# Minibinder variants against a polymer-forming cytoskeletal protein

The target was a polymer-forming cytoskeletal protein from Desulfuromonadales.

Target sequence: MGRKEKKSSPKDTSIQSGEIRAFLGEGSKFEGTLVFDDIVRMDGHFQGSVTSTDTLIAGHSAQIQADIKVGTLILSGSFKGTIEARNKVELRAPAVVEGTIQTPVLVVEEGVVLNSSITMPTGQADFAGTAGATE

Starting binder: SPVVTLRLGNIRFEVTFPGVPPGVSEEELEREAVKNYIYVFFGIPPEEVPEEVVDEYLRRARQ

In silico complex, binder last:
């Protein structure tokens, strides 16, 4: 029987994506590393680390457990972990945030649940582009 | 633990799969990584992603 299947072979008929996820983990964690230098939007579930010089936008359906180092974070979803933003963190309802936030500017809408330790750098006179003046 | 790295445009997406039993192929892990990529960025549950979409993204990630 010279039956051959190029792609979509029967190889993947015995294991569906749902079976692989259940097989890989009952609450298993995959660790992701996300690096980008543009504006990116997330609307799903992420665990791991995020590094960017620019903006991460996390929509209201996003569920993130991560260490985040970005320029700006705009967050409406659920977050647990650490946030380090060079420019700004903006939390929009109905965001729920747990962990630590380090940012020079924090904006919080009404209705945000914020259970975080917050550090706001002050006196950073040599932050390039924004602090050319002497203290 | 096996690691899958996807490069899609200016995005580097790296996934580590702890606890993978022997016999799971590299392509199976790559397909799962693509489904996770799509979930992260577009919010589409992995079980709802059509296999032909996975094929498309995997092809892009390899080139």
């Amino acid at each position: 029987m010279g039956r051959k299947e190029k792609k979509s072979s029967p190889k993947d008929t015995s294991i569906q994506s749902g079976e692989i996820r259940a097989f890989l983990g009952e609450g298993s964690k995959f660790e992701g590393t996300l690096v980008f230098d543009d504006i990116v939007r997330m609307d799903g579930h992420f665990q791991g680390s995020v590094t960017s010089t620019d903006t991460l936008i996390a929509g209201h359906s996003a569920q993130i457990q991560a260490d985040i180092k970005v320029g700006t974070l705009i967050l409406s979803g659920s977050f647990k972990g650490t946030i380090e933003a060079r420019n700004k963190v903006e939390l929009r309802a109905p965001a729920v945030v747990e962990g630590t936030i380090q940012t020079p500017v924090l904006v919080v809408e009404e209705g945000v649940v914020l259970n975080s330790s917050i550090t706001m750098p002050t006196g950073q006179a040599d932050f390039a582009g924004t602090a050319g003046a002497t203290e | 633990s096996p690691v899958v790295t996807l490069r899609l445009g200016n995005i580097r997406f790296e996934v580590t799969f702890p606890g993978v039993p022997p016999g799971v192929s590299e392509e199976e892990l790559e397909r799962e990584a693509v489904k996770n990529y799509i979930y992260v960025f577009f919010g589409i549950p992995p079980e709802e992603v059509p296999e032909e979409v996975v094929d498309e993204y995997l092809r892009r990630a390899r080139q």

All structures and outcomes here were predicted computationally, and none was measured.

1. Binder Glu32, in the first helix, was mutated to Trp. The glutamate had rested against target Ile20 and formed a salt bridge with Arg21. The mutation was predicted to be tolerated, and the starting binder remained the baseline. Trp32 touched target Ile20 and Leu24, so added nonpolar contact may have offset the lost charge pair.

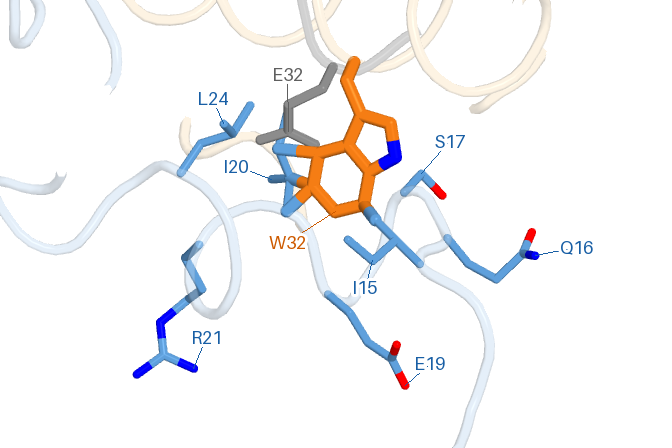
Binder Glu32 to Trp, with the old side chain in gray, the new in orange, and target residues including Ile20, Arg21 and Leu24 in blue. Only one of the repeated predictions is pictured each time, with dashes for its possible hydrogen bonds; the text goes by what most predictions agree on, which may be fewer bonds.

2. Binder Tyr39, a helix residue lying against target Gly44 and His45, was mutated to Trp. This design was a better predicted binder and became the baseline. Trp39 kept target His45 and exchanged Gly44 for Phe30, suggesting that the larger ring reached a more useful hydrophobic surface.

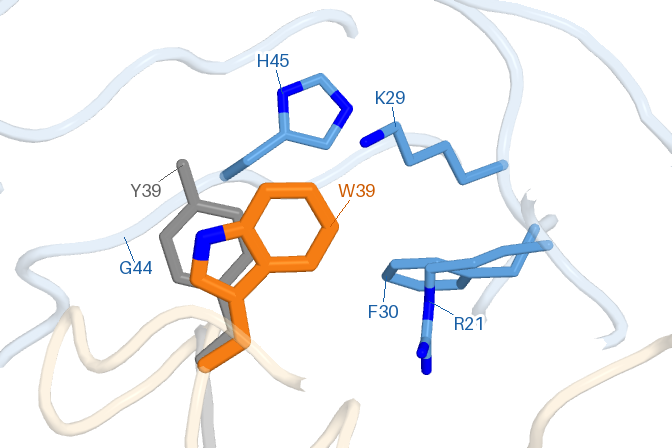
Binder Tyr39 to Trp, with target Phe30, Gly44 and His45.

3. Binder Leu29, which only grazed target Ile20 from the helix, was mutated to Phe. The design was far less likely to bind, by the model, and was dropped. It could not be placed reliably on the target, and the leucine's marginal contact did not explain so large an effect.

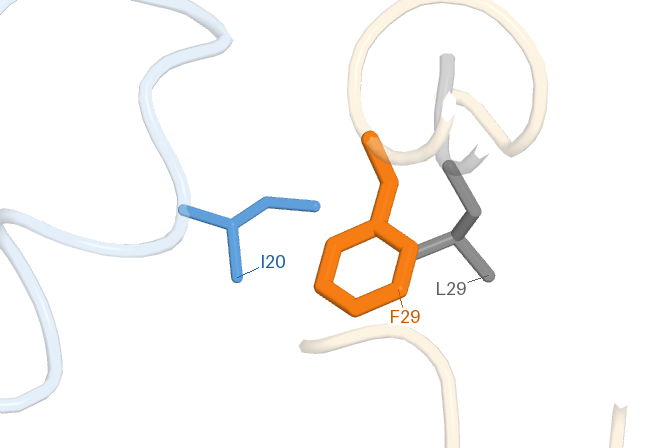
Binder Leu29 to Phe, overlaid on the earlier pose beside target Ile20.

4. Binder Glu32, still contacting target Ile20 and Arg21, was mutated to Phe. The design was level with the baseline by the score and was not kept. Phe32 met target Ile20 and Leu24, but the binder shifted, separating its Asn36 and Pro46 from target Arg21 and its Trp39 from target Phe30. Gains and losses apparently cancelled.

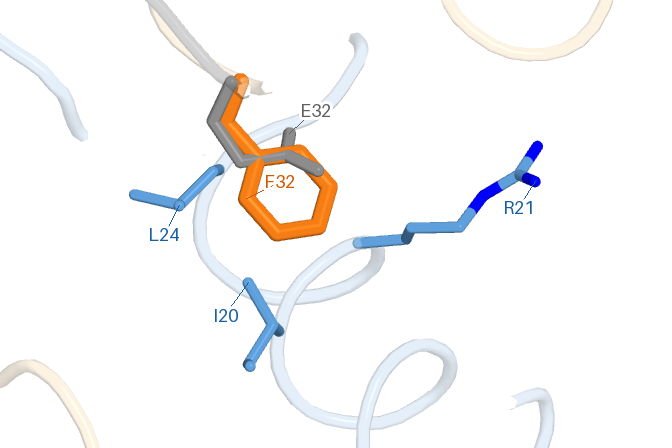
Binder Glu32 to Phe near target Ile20, Arg21 and Leu24, with the old binder overlaid on the new pose.

5. Binder Phe13, in the second strand and in contact with target Phe46, was mutated to Asp. This was predicted to be severely damaging and was discarded. No dependable binding arrangement emerged, probably because burying a carboxylate against a hydrophobic surface is costly.

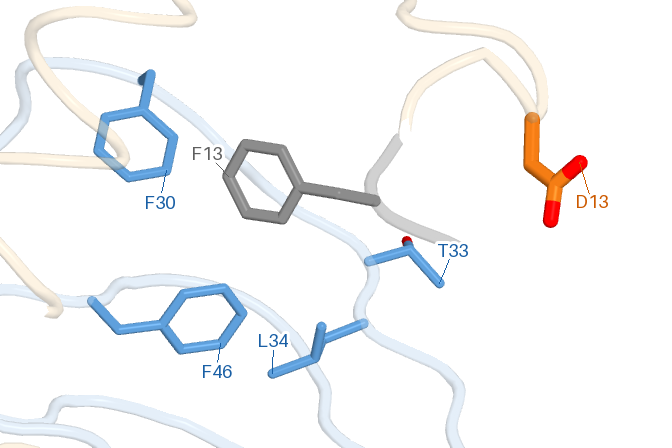
Binder Phe13 to Asp, overlaid on the earlier pose with target Phe30, Leu34 and Phe46.

6. Binder Val40 was mutated to Leu. From the helix, the valine had nestled against target Met42 and Phe46 and made backbone hydrogen bonds with Asp43 and Gly44. The design was a poorer predicted binder and was set aside. Its placement was uncertain; a longer side chain may not fit where the backbones approach so closely.

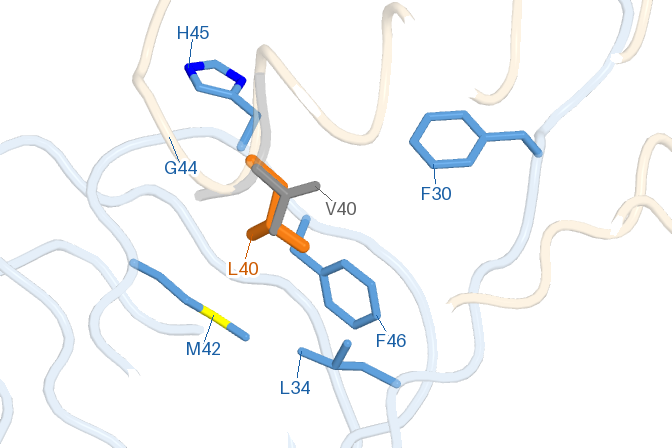
Binder Val40 to Leu, with target Met42, Gly44 and Phe46.

7. Binder Ile11 was mutated to Tyr, and Pro18 to Gly. The strand isoleucine had touched target Val40, while the loop proline only brushed target Leu24. The pair was far inferior by the score and was dropped. The complex was too uncertain to interpret. Extra bulk in the strand, a looser loop or both could have been responsible.

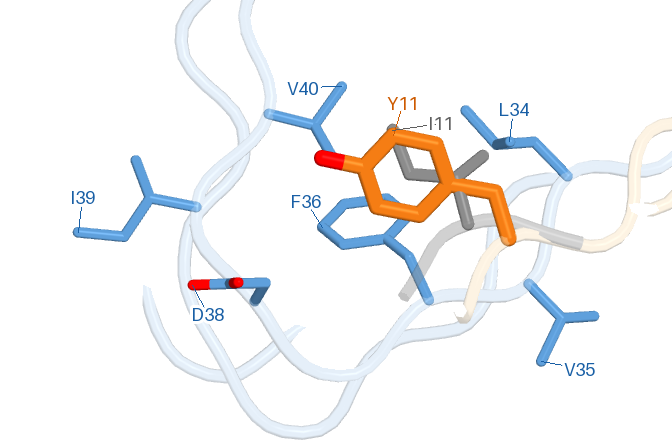
Binder Ile11 to Tyr, with target Leu34, Phe36 and Val40.

8. Binder Asn36, in the helix, was mutated to Ala. The asparagine had hydrogen-bonded to target Arg21 and touched Phe30. The design was predicted to bind much more tightly and became the baseline. Ala36 kept the Phe30 contact as the binder shifted. Binder Phe41 gained contact with target Met42 and a backbone hydrogen bond with Asp43, and binder Pro21 reached target Ile20, while binder Glu32 and Pro46 left target Arg21. A small nonpolar residue probably let the helix settle better against the target's sheet.

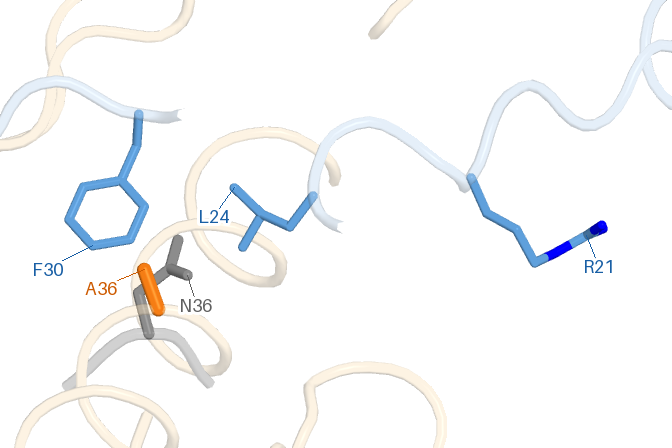
Binder Asn36 to Ala, with target Arg21, Leu24 and Phe30.

9. Binder Phe13, now among target Phe30, Leu34 and Phe46, was mutated to Met. Predicted binding was about the same, and the baseline stood. Met13 retained only target Leu34, while binder Leu29 picked up target Phe23. Unlike aspartate, methionine presumably preserved enough hydrophobic character for this site.

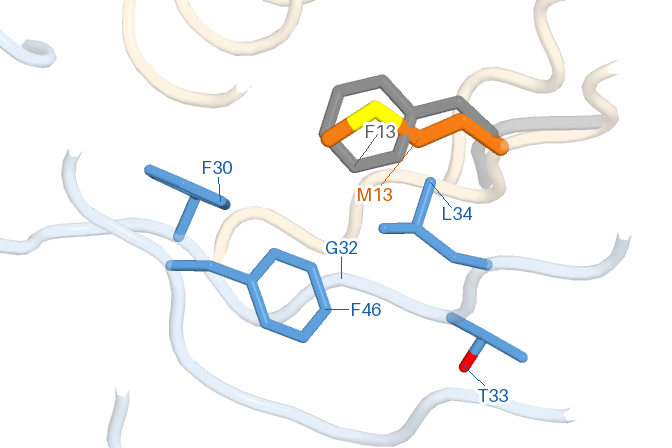
Binder Phe13 to Met, with target Phe30, Leu34 and Phe46.

10. Binder Val24 was mutated to Ile, and Leu29 to Gly. The loop valine had touched target Ile20, and the leucine had no consistent partner. The pair was predicted to be tolerated but was not carried forward. Ile24 lay against target Phe23, and binder Phe13 lost target Phe46. Leu29 seemed dispensable in this combination, although phenylalanine there had fared badly.

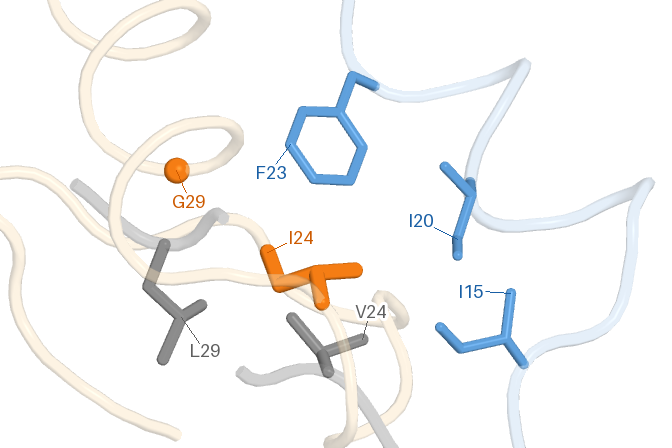
Binder Val24 to Ile and Leu29 to Gly, with target Ile20 and Phe23.

11. Binder Trp39, which contacted target Phe30 and His45, was mutated back to Tyr. The design was predicted to bind more weakly, so tryptophan stayed. Tyr39 held only His45, and binder Phe41 lost target Met42, although binder Asn10 gained a hydrogen bond to target Asp38. This again suggested that reaching Phe30 mattered.

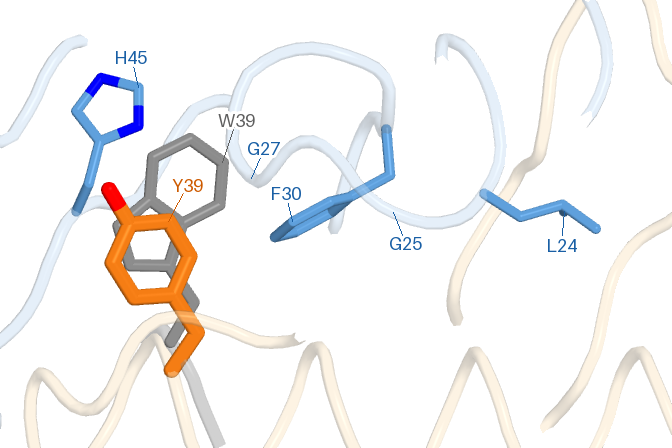
Binder Trp39 to Tyr, with target Phe30 and His45.

12. Binder Pro18 was mutated to Tyr, and Lys35 to Arg. The proline had skimmed target Lys29 and Phe30, and the helix lysine had made slight contact with target Leu24. Superior by the score, this design became the baseline. Tyr18 formed a backbone hydrogen bond with target Lys29 and another hydrogen bond to Glu31, whereas Arg35 had no lasting contact. Hydrogen bonds also appeared from binder Asn10 to target Asp38 and from binder Glu32 to the backbone of target Leu24. Replacing proline, which lacks a backbone NH, may have extended the strand pairing, but neither mutation was tested alone.

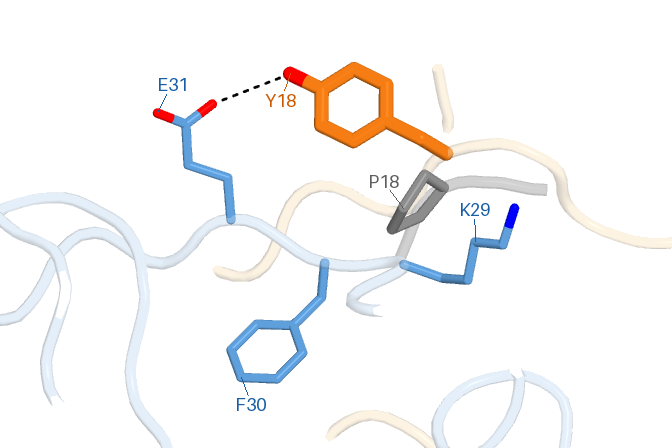
Binder Pro18 to Tyr, with target Lys29, Phe30 and Glu31.

13. Binder Pro21, a loop residue resting on target Phe23, was mutated to Asp. By the model, the design was less likely to bind, and it was dropped. Asp21 found no stable partner, binder Phe17 lost target Phe23, and binder Pro46 moved from target Leu24 to Phe23. A charged group probably suited the aromatic ring less well than proline did.

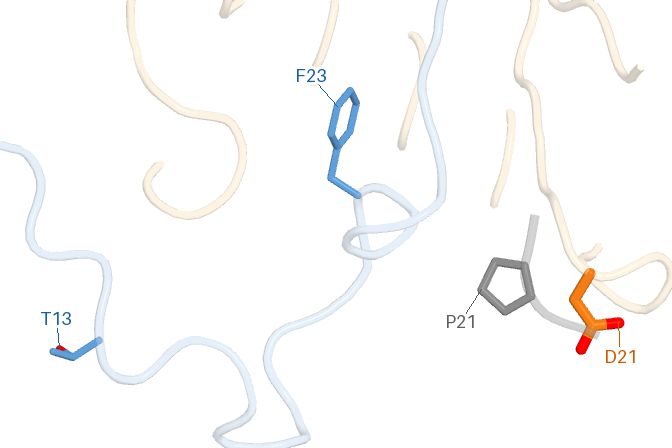
Binder Pro21 to Asp, with target Thr13 and Phe23.

14. Binder Arg12, whose backbone paired with that of target Val35, was mutated to Asp. The design was an equally good predicted binder, leaving the baseline unchanged. Asp12 made the same hydrogen bond, so this strand position appeared to act through its backbone, with little regard for charge.

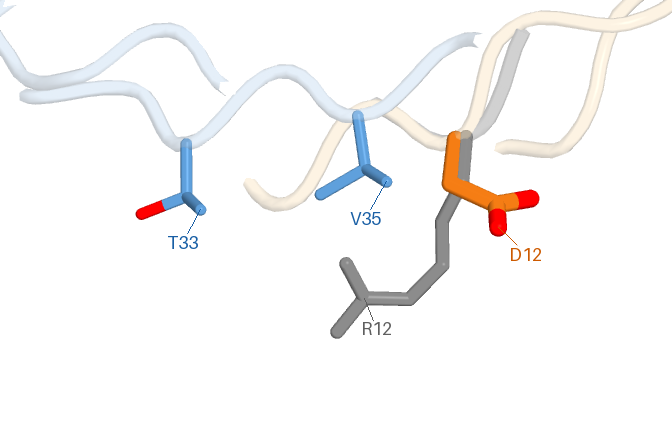
Binder Arg12 to Asp, with target Thr33 and Val35.

15. Binder Glu32 was mutated to Arg. By now the glutamate touched target Phe23 and Leu24 and hydrogen-bonded to the Leu24 backbone. The mutation was predicted to be damaging and was rejected. Arg32 kept only Phe23, binder Phe17 lost both target residues, and binder Asn10 lost target Asp38. Since aromatic residues had been tolerated here in earlier baselines, positive charge was a likelier cause than size.

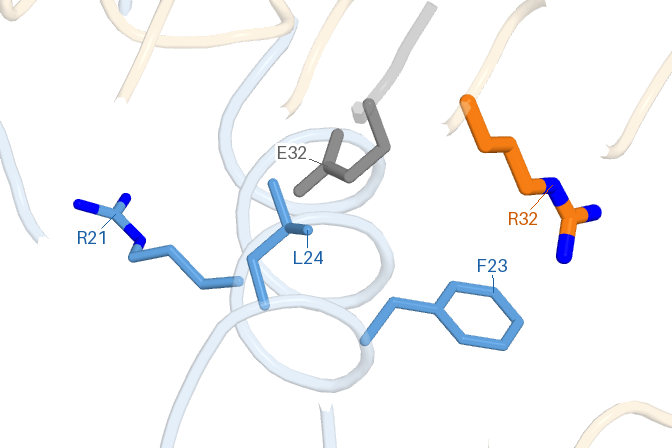
Binder Glu32 to Arg, with target Arg21, Phe23 and Leu24.

16. Binder Val15 was mutated to Gln, and Ala36 back to Asn. Both had touched target Phe30, from the strand and helix respectively. The result was a far poorer predicted binder and was discarded. Both new residues still reached Phe30, but binder Phe17 and Glu32 lost target Phe23, and Glu32 lost its hydrogen bond to target Leu24. Polar amides probably suited this patch poorly, in line with design 8, though the share due to Gln15 was unknown.

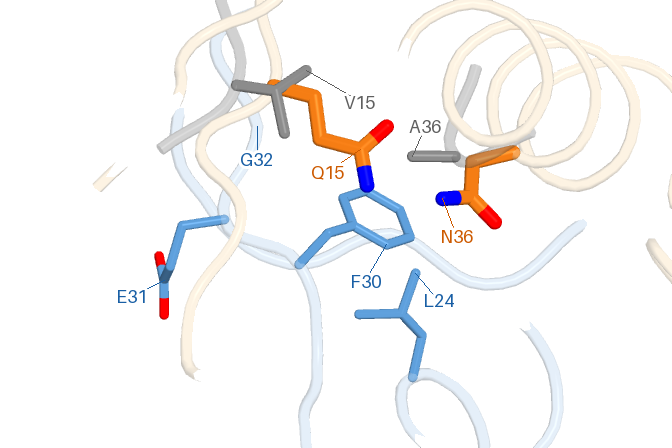
Binder Val15 to Gln and Ala36 to Asn, with target Leu24 and Phe30.

17. Binder Ile11, seated against target Val40, was mutated to Trp. The design was predicted to bind much more weakly and was not kept. Trp11 touched target Phe36 as well as Val40, while binder Asn10 lost its hydrogen bond to target Asp38. The contacts hardly explained so large a drop, but a bulky ring may fit poorly here, which would also be consistent with design 7.

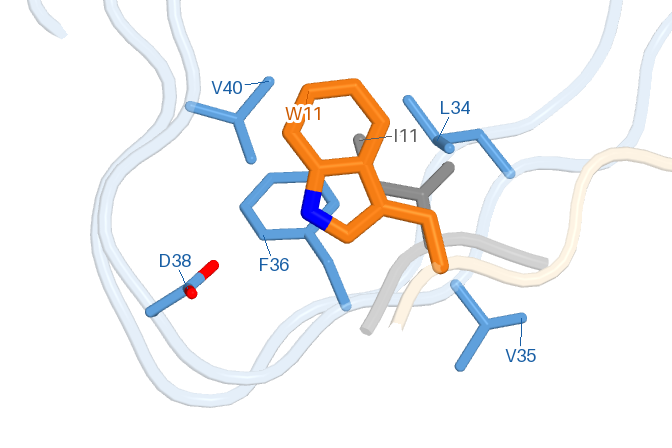
Binder Ile11 to Trp, with target Phe36, Asp38 and Val40.

The best overall was design 12, which carried Pro18 to Tyr, Lys35 to Arg, Asn36 to Ala and Tyr39 to Trp. It was a far better predicted binder than the start, with a confidently modelled interface.

Final binder: SPVVTLRLGNIRFEVTFYGVPPGVSEEELEREAVRAYIWVFFGIPPEEVPEEVVDEYLRRARQ

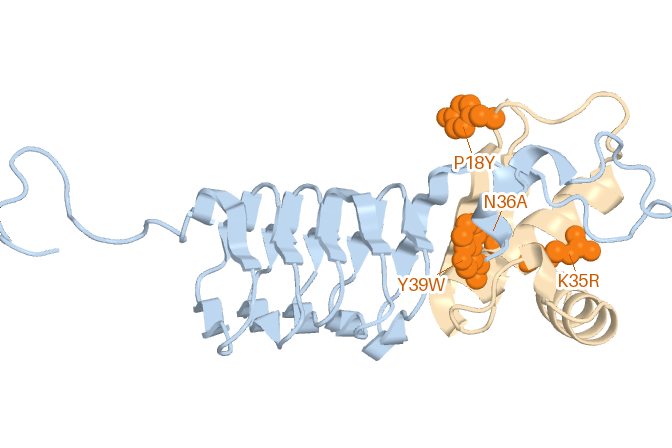
The final complex, with the target in pale blue, the binder in pale orange, and side chains that differ from the start as orange spheres.

The predictions favored a binder strand whose positions 12, 14, 16 and 18 paired through the backbone with target Val35, Thr33, Glu31 and Lys29. Between them lay hydrophobic side chains: Ile11 against target Val40, Phe or Met at 13 against target Leu34, and Val15 and Phe17 against target Phe30. Binder Tyr18 and Arg35 were favored as a pair.

In the binder's helix, the predictions favored a small Ala36, a large Trp39 and a compact Val40 around target Phe30, with the backbone at binder positions 40 and 41 bonded to the target loop at Asp43 and Gly44. Binder Pro21 and Glu32 covered target Phe23. The binder changes to avoid, by the model, were Asp at 13 or 21, Arg at 32, Asn at 36, Leu at 40, Phe at 29 and large aromatic residues at 11.